# Fitting a minibinder to a Roadblock domain helix

An isoleucine sits midway along a helix of our target, a Roadblock/LAMTOR2 domain-containing protein from Nitrososphaera. Around it runs a strip of greasy and polar side chains, which a 77-residue minibinder faces with two helices.

Target sequence: MFSALQHSWCGGHKNMSSEFCKLVLDLDPGIRFAGIVETNGTIVAAEYRKDIVPLLDRSTLEISILQSVIRFATREILESELGKALYSITTYEKVKRATIPIHGDEQRLLLVSFDTTARPGPIIRKKIMPLIEERLS

Starting binder: MENKEILIKFLKAQAKEYKELVKDNPITSDKAKKAVKKLVKIVQEAIKKNAKYMSVSDKKDLKSTLDYILKKISKNQ

Every structure and outcome here is a computational prediction, not a lab measurement. A script picks mutations in the binder, and each design is compared with the best so far, called the reference.

## 1. Leu7→Phe + Ile42→Leu

Leu7, on the binder's first helix, touches target Ile63 and Leu66; Ile42, on the second, meets target Thr39 and Val69. With phenylalanine and leucine in their places, predicted binding suffers. No reliable pose emerges to show which mutation is responsible.

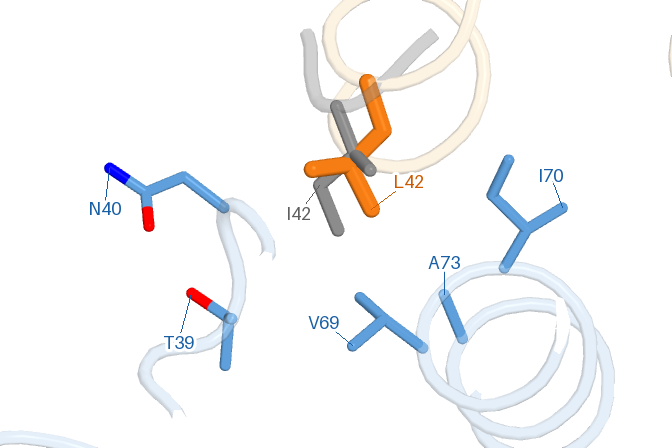
Ile42→Leu, with the old side chain gray, the new one orange, and target Thr39, Asn40, Val69, Ile70 and Ala73 blue. Only one of the repeated predictions is pictured each time, with dashes for its possible hydrogen bonds; the description keeps to bonds found in a majority of the models.

## 2. Leu21→Ile + Leu39→Asn

Binder Leu21 rests on target Ile77, while Leu39 grazes target Ile70, Ala73, Thr74 and Ile77. If you make both mutations, predicted binding goes down sharply. The pose is uncertain, though polar asparagine may be costly to bury against this largely greasy patch.

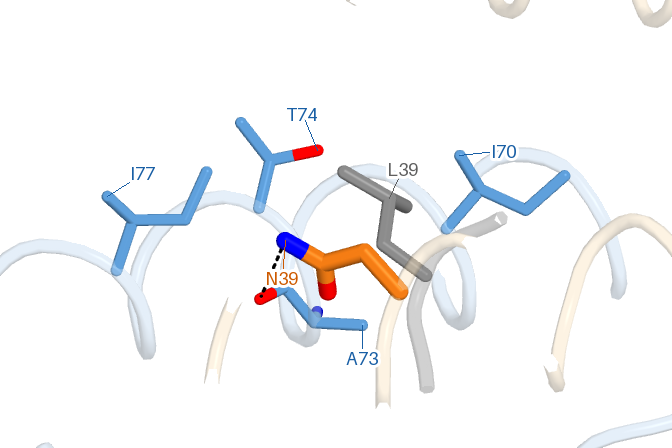
Leu39→Asn with target Ile70, Ala73, Thr74 and Ile77.

## 3. Phe10→Thr + Ile42→Trp

Binder Phe10 covers target Gln67, Ile70 and Arg71, and Ile42 meets target Thr39 and Val69. When you put in threonine and tryptophan, expected affinity falls steeply. The binder cannot be placed with confidence; lost packing, added bulk or both could be responsible.

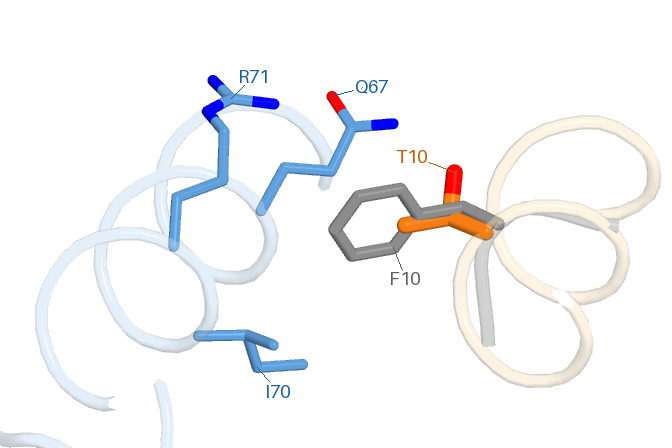
Phe10→Thr, laid onto the earlier design's pose, with target Gln67, Ile70 and Arg71.

## 4. Leu39→Val

Binder Leu39 only brushes the target helix between Ile70 and Ile77. With the shorter valine, modelled binding suffers. There is no trustworthy pose, so contacts cannot explain the loss.

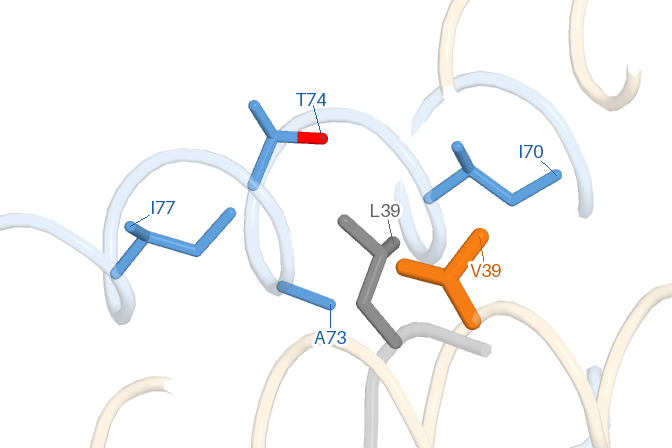
Leu39→Val with target Ile70, Ala73, Thr74 and Ile77.

## 5. Tyr18→Val

Tyr18, on the binder's first helix, lies against target Thr74 and hydrogen-bonds to it. If you make it valine, predicted binding goes up greatly, and this design becomes the reference.

Val18 meets target Ile77. Binder Gln14 now touches target Ile70 and takes over the hydrogen bond to Thr74, while binder Ala46 eases off target Leu66. Removing the large ring probably lets the helix settle into a better fit.

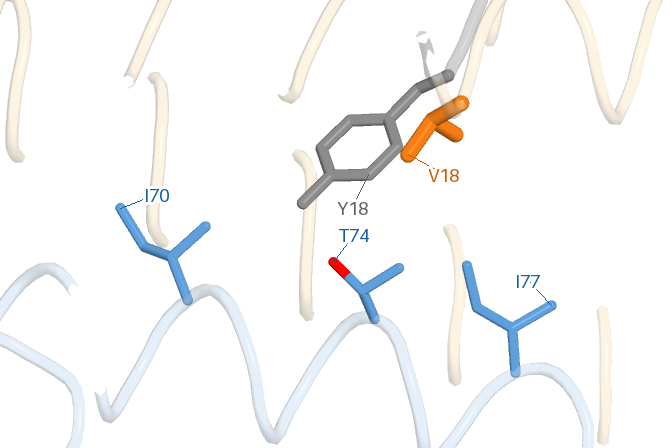
Tyr18→Val with target Ile70, Thr74 and Ile77.

## 6. Ala32→Ser + Ile42→Leu

Binder Ala32 skims target Ile77 and Ser80; Ile42 now contacts target Thr39, Val69 and Ile70. When you put in serine and leucine, predicted affinity roughly holds, and the reference stays.

Ser32 hydrogen-bonds to target Ser80 and the Ile77 backbone, and Leu42 trades target Thr39 for Asn40. Losses elsewhere, including binder Lys34's salt bridge to target Glu106, may offset the new bonds.

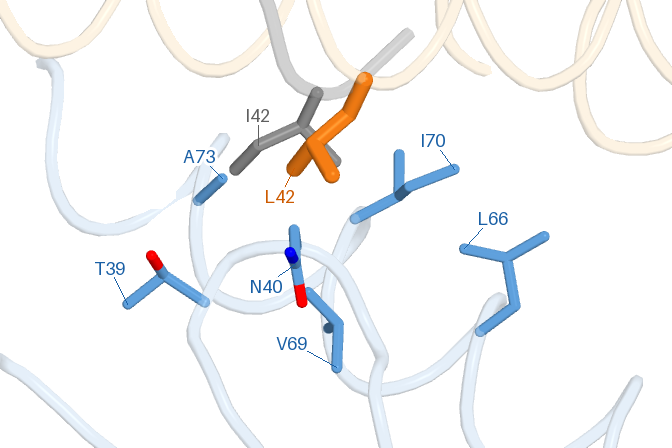
Ile42→Leu with target Thr39, Asn40, Leu66, Val69, Ile70 and Ala73.

## 7. Leu7→Lys

Binder Leu7 nestles against target Ile63 and Leu66. With lysine there, predicted binding suffers badly. No dependable pose remains, plausibly because those hydrocarbon side chains offer a charge nothing in exchange for the water it sheds.

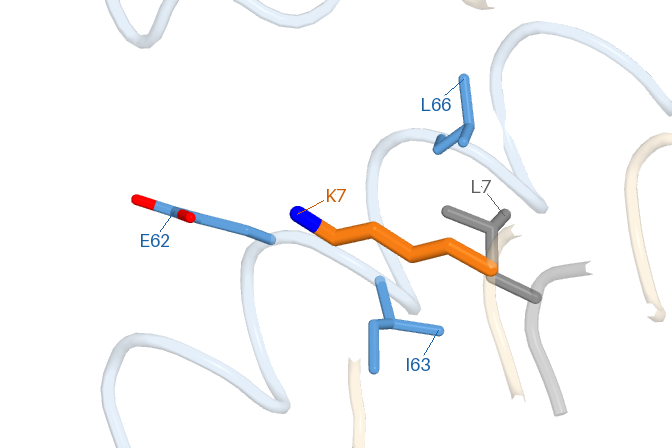
Leu7→Lys with target Glu62, Ile63 and Leu66.

## 8. Glu17→Gln + Glu45→Gln

Binder Glu17 has no consistent target partner, and Glu45 just reaches target Asn40. If you neutralize both, computed binding goes down. The glutamines gain no contacts, and binder Val18 loses target Ile77. The change in charge may matter, but the local contacts explain little.

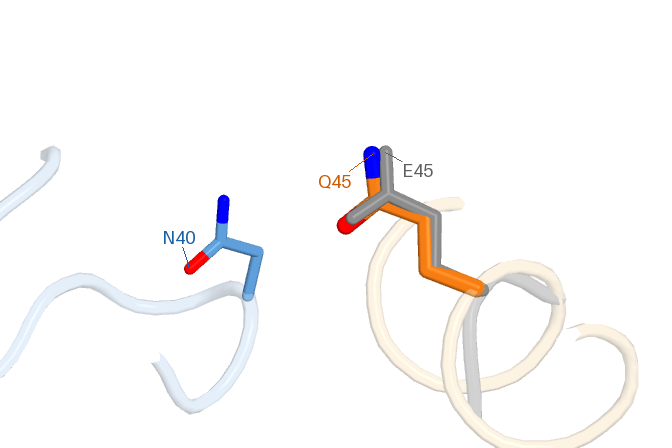
Glu45→Gln with target Asn40.

## 9. Asn3→Val

Binder Asn3 hydrogen-bonds to target Thr60 and leans on Ile63. When you put valine here, expected affinity falls. Val3 still touches Ile63, but its side chain cannot hydrogen-bond, which is the likely cost.

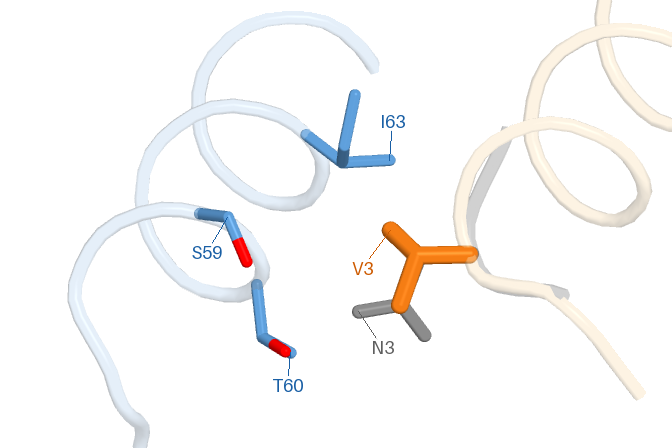
Asn3→Val with target Ser59, Thr60 and Ile63.

## 10. Lys31→Leu

Lys31, on the binder's second helix, lies against target Ser80. With leucine instead, modelled binding suffers heavily. The Ser80 contact survives, so packing does not explain the drop. Losing a positive charge near target Glu79 might.

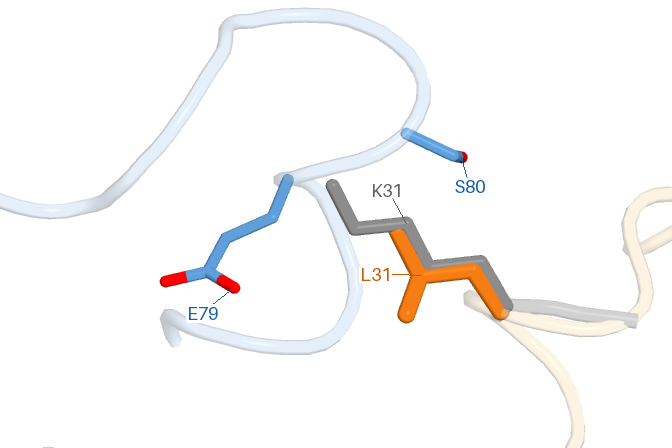
Lys31→Leu with target Glu79 and Ser80.

## 11. Asn3→Asp + Leu7→Phe

Binder Asn3 and Leu7 share target Ile63, and also reach target Thr60 and Leu66, respectively. If you make both mutations, predicted binding goes far down.

Asp3 keeps the Thr60 hydrogen bond, and Phe7 adds target Gln67 and Ile70 to its contacts. More contact need not mean a better fit: the new charge or the larger ring may carry a penalty.

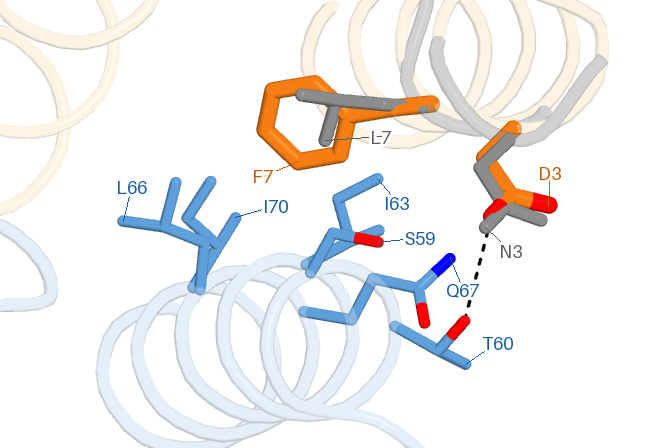
Asn3→Asp + Leu7→Phe with target Ser59, Thr60, Ile63, Leu66, Gln67 and Ile70.

## 12. Leu7→Val + Ala46→Val

Binder Leu7 spans target Ile63 and Leu66, while binder Ala46 hardly reaches Leu66. When you put valine at both positions, computed affinity falls sharply.

Both valines touch Leu66, but Val7 misses Ile63, and binder Asn3 loses its bond to target Thr60, among other losses. Bulk on the second helix apparently cannot replace reach on the first.

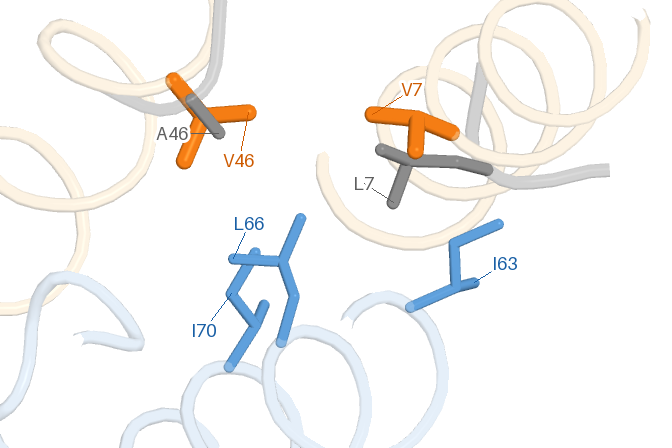
Leu7→Val + Ala46→Val with target Ile63, Leu66 and Ile70.

## 13. Phe10→Met

Binder Phe10 lies across target Gln67, Ile70 and Arg71. With methionine, predicted binding suffers severely.

Met10 trades target Arg71 for Leu66. Binder Glu17 gains a salt bridge to Arg71, but binder Leu7, Gln14 and Val18 lose their links to target Leu66, Thr74 and Ile77, respectively. The rigid ring seems to position the whole helix as a flexible chain cannot.

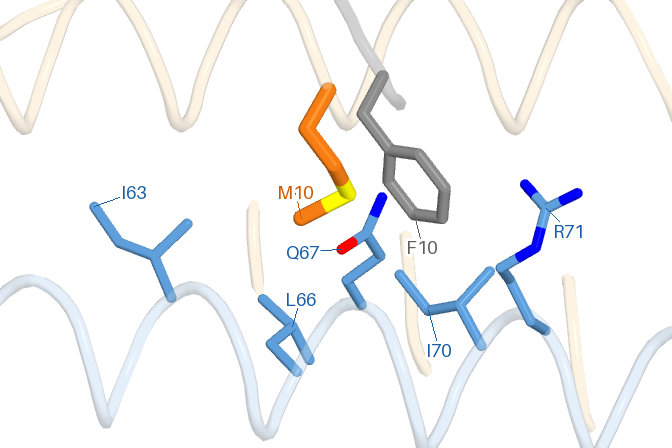
Phe10→Met with target Ile63, Leu66, Gln67, Ile70 and Arg71.

## 14. Val18→Ser

Binder Val18 sits against target Ile77. If you make it serine, modelled binding goes down steeply. Ser18 finds no lasting contact. Since tyrosine also trails valine, this position seems to need a side chain both compact and hydrophobic.

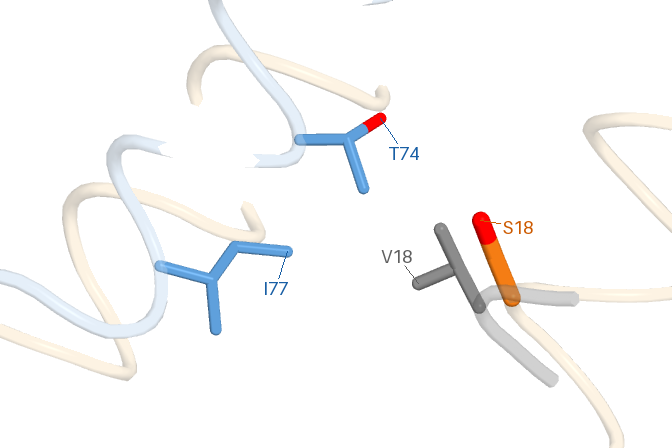
Val18→Ser with target Thr74 and Ile77.

## 15. Gln14→Tyr

Binder Gln14 touches target Ile70 and hydrogen-bonds to Thr74. When you put in tyrosine, expected affinity falls a long way.

Tyr14 keeps both interactions and adds a bond to the Ile70 backbone, yet binder Val18 parts from target Ile77. The ring may prop the next helical turn away from the target.

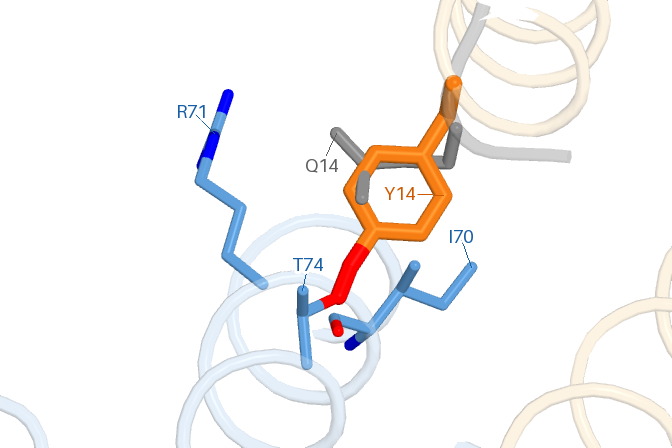
Gln14→Tyr with target Ile70, Arg71 and Thr74.

## 16. Leu39→Pro + Ile42→Ser

In the reference, binder Leu39 contacts target Ala73, and Ile42 covers target Thr39, Val69 and Ile70. With proline and serine, predicted binding suffers greatly.

Pro39 touches target Ala73, Thr74 and Ile77, while Ser42 bonds to the backbone of target Thr39 but gives up Val69. Contacts also shift elsewhere on both helices. Proline may strain the helix, and serine probably leaves greasy surface poorly covered.

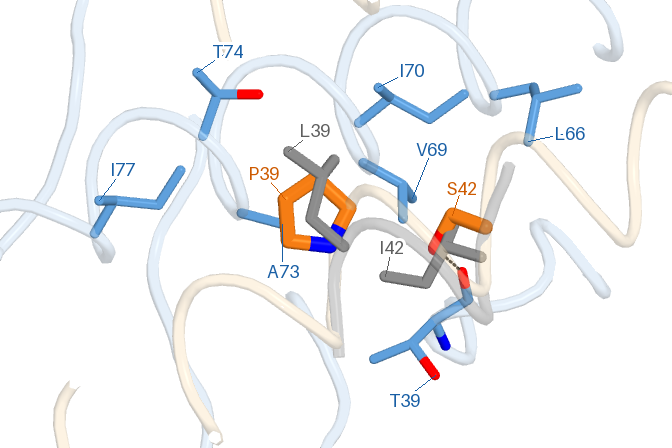
Leu39→Pro + Ile42→Ser with target Thr39, Leu66, Val69, Ile70, Ala73, Thr74 and Ile77.

## 17. Lys31→Ala

Binder Lys31 rests on target Ser80. If you trim it to alanine, computed binding goes down. Ala31 scarcely reaches Ser80. Leucine keeps that contact and still loses, so the missing charge is the likelier common cause.

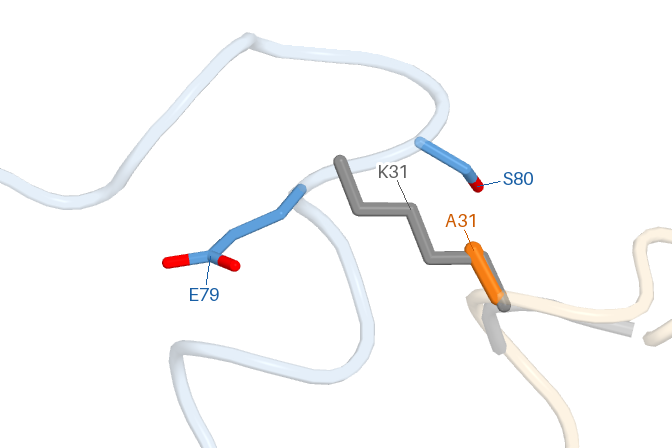
Lys31→Ala with target Glu79 and Ser80.

## 18. Leu39→Val + Ile42→Leu

Binder Leu39 meets target Ala73, and Ile42 meets target Thr39, Val69 and Ile70. When you put in valine and leucine, predicted affinity rises, and this design becomes the reference.

Val39 touches target Ala73 and Thr74, and Leu42 exchanges target Thr39 for Asn40. Binder Lys38 settles onto target Thr39 and Ala73, while binder Lys31 leaves target Ser80 for a salt bridge with Glu79.

Valine at 39 loses in design 4, with Tyr18 still present, and leucine at 42 belongs to a neutral pair in design 6. The gain therefore probably depends on how these neighbors fit together.

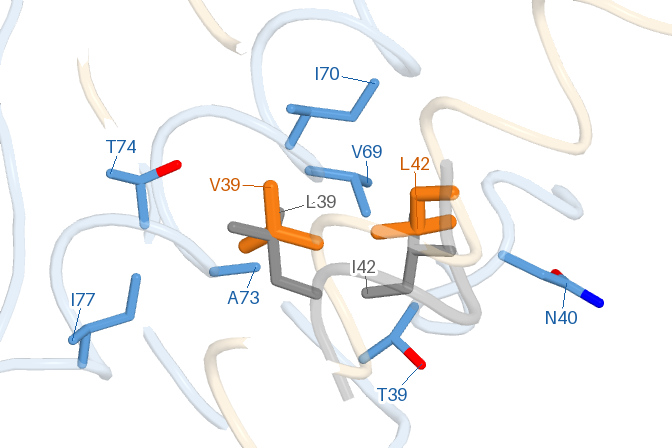
Leu39→Val + Ile42→Leu with target Thr39, Asn40, Val69, Ile70, Ala73, Thr74 and Ile77.

## 19. Gln14→Trp + Val39→Leu

Binder Gln14 engages target Ile70 and Thr74, and Val39 touches target Ala73 and Thr74. With tryptophan and leucine, modelled binding suffers badly.

Trp14 keeps glutamine's contacts and Leu39 adds target Ile70 and Ile77. However, binder Val18, Leu21 and Lys38 let go of target Ile77, Leu78 and Ala73, respectively, suggesting an overfilled center.

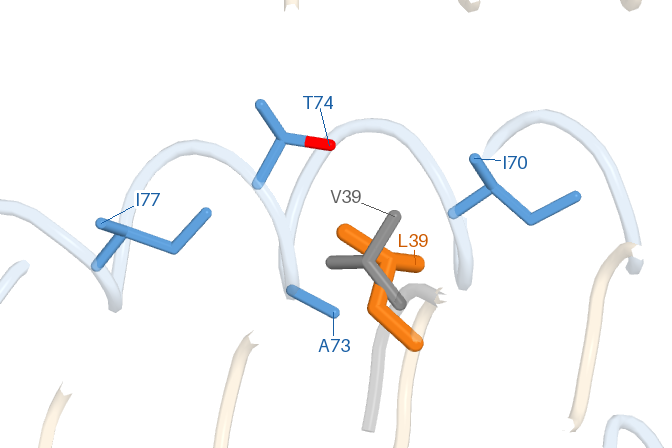
Val39→Leu with target Ile70, Ala73, Thr74 and Ile77.

## What this target wants

Design 18 is the best overall. It carries Tyr18→Val + Leu39→Val + Ile42→Leu and is predicted to bind far better than the start.

Final binder: MENKEILIKFLKAQAKEVKELVKDNPITSDKAKKAVKKVVKLVQEAIKKNAKYMSVSDKKDLKSTLDYILKKISKNQ

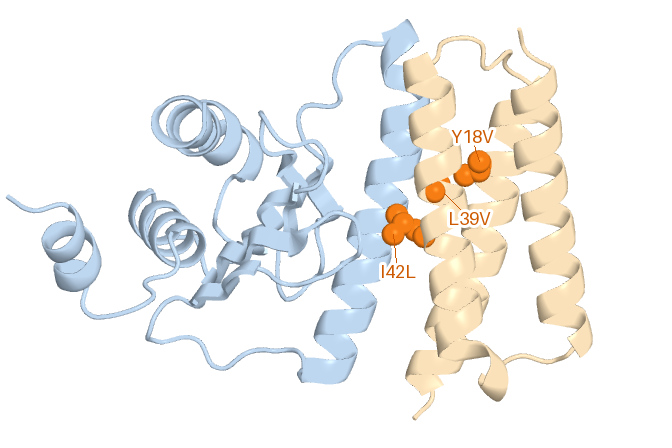
The final complex, with the target pale blue, the binder pale orange, and side chains that differ from the start as orange spheres.

Along the binder's first helix, the predictions favor leucine at 7 against target Ile63 and Leu66, an aromatic ring at 10 over target Gln67 and Ile70, and a compact hydrophobe at 18 against target Ile77. Modest polar side chains, binder Asn3 and Gln14, supply hydrogen bonds to target Thr60 and Thr74.

On the second helix, they favor valine at 39 paired with leucine at 42, and a positive charge at 31 near target Glu79. Binder Leu21, Ala35 and Val36 also surround target Ile77, while binder Glu17 and Lys38 pair with target Arg75 and Glu76, though none of these is tested alone.

The predictions argue against charge at 7, large rings at 14 or 18, and small polar residues in place of the hydrophobic anchors. Above all, they disfavor extra bulk that wins local contacts while pulling neighbors off the target.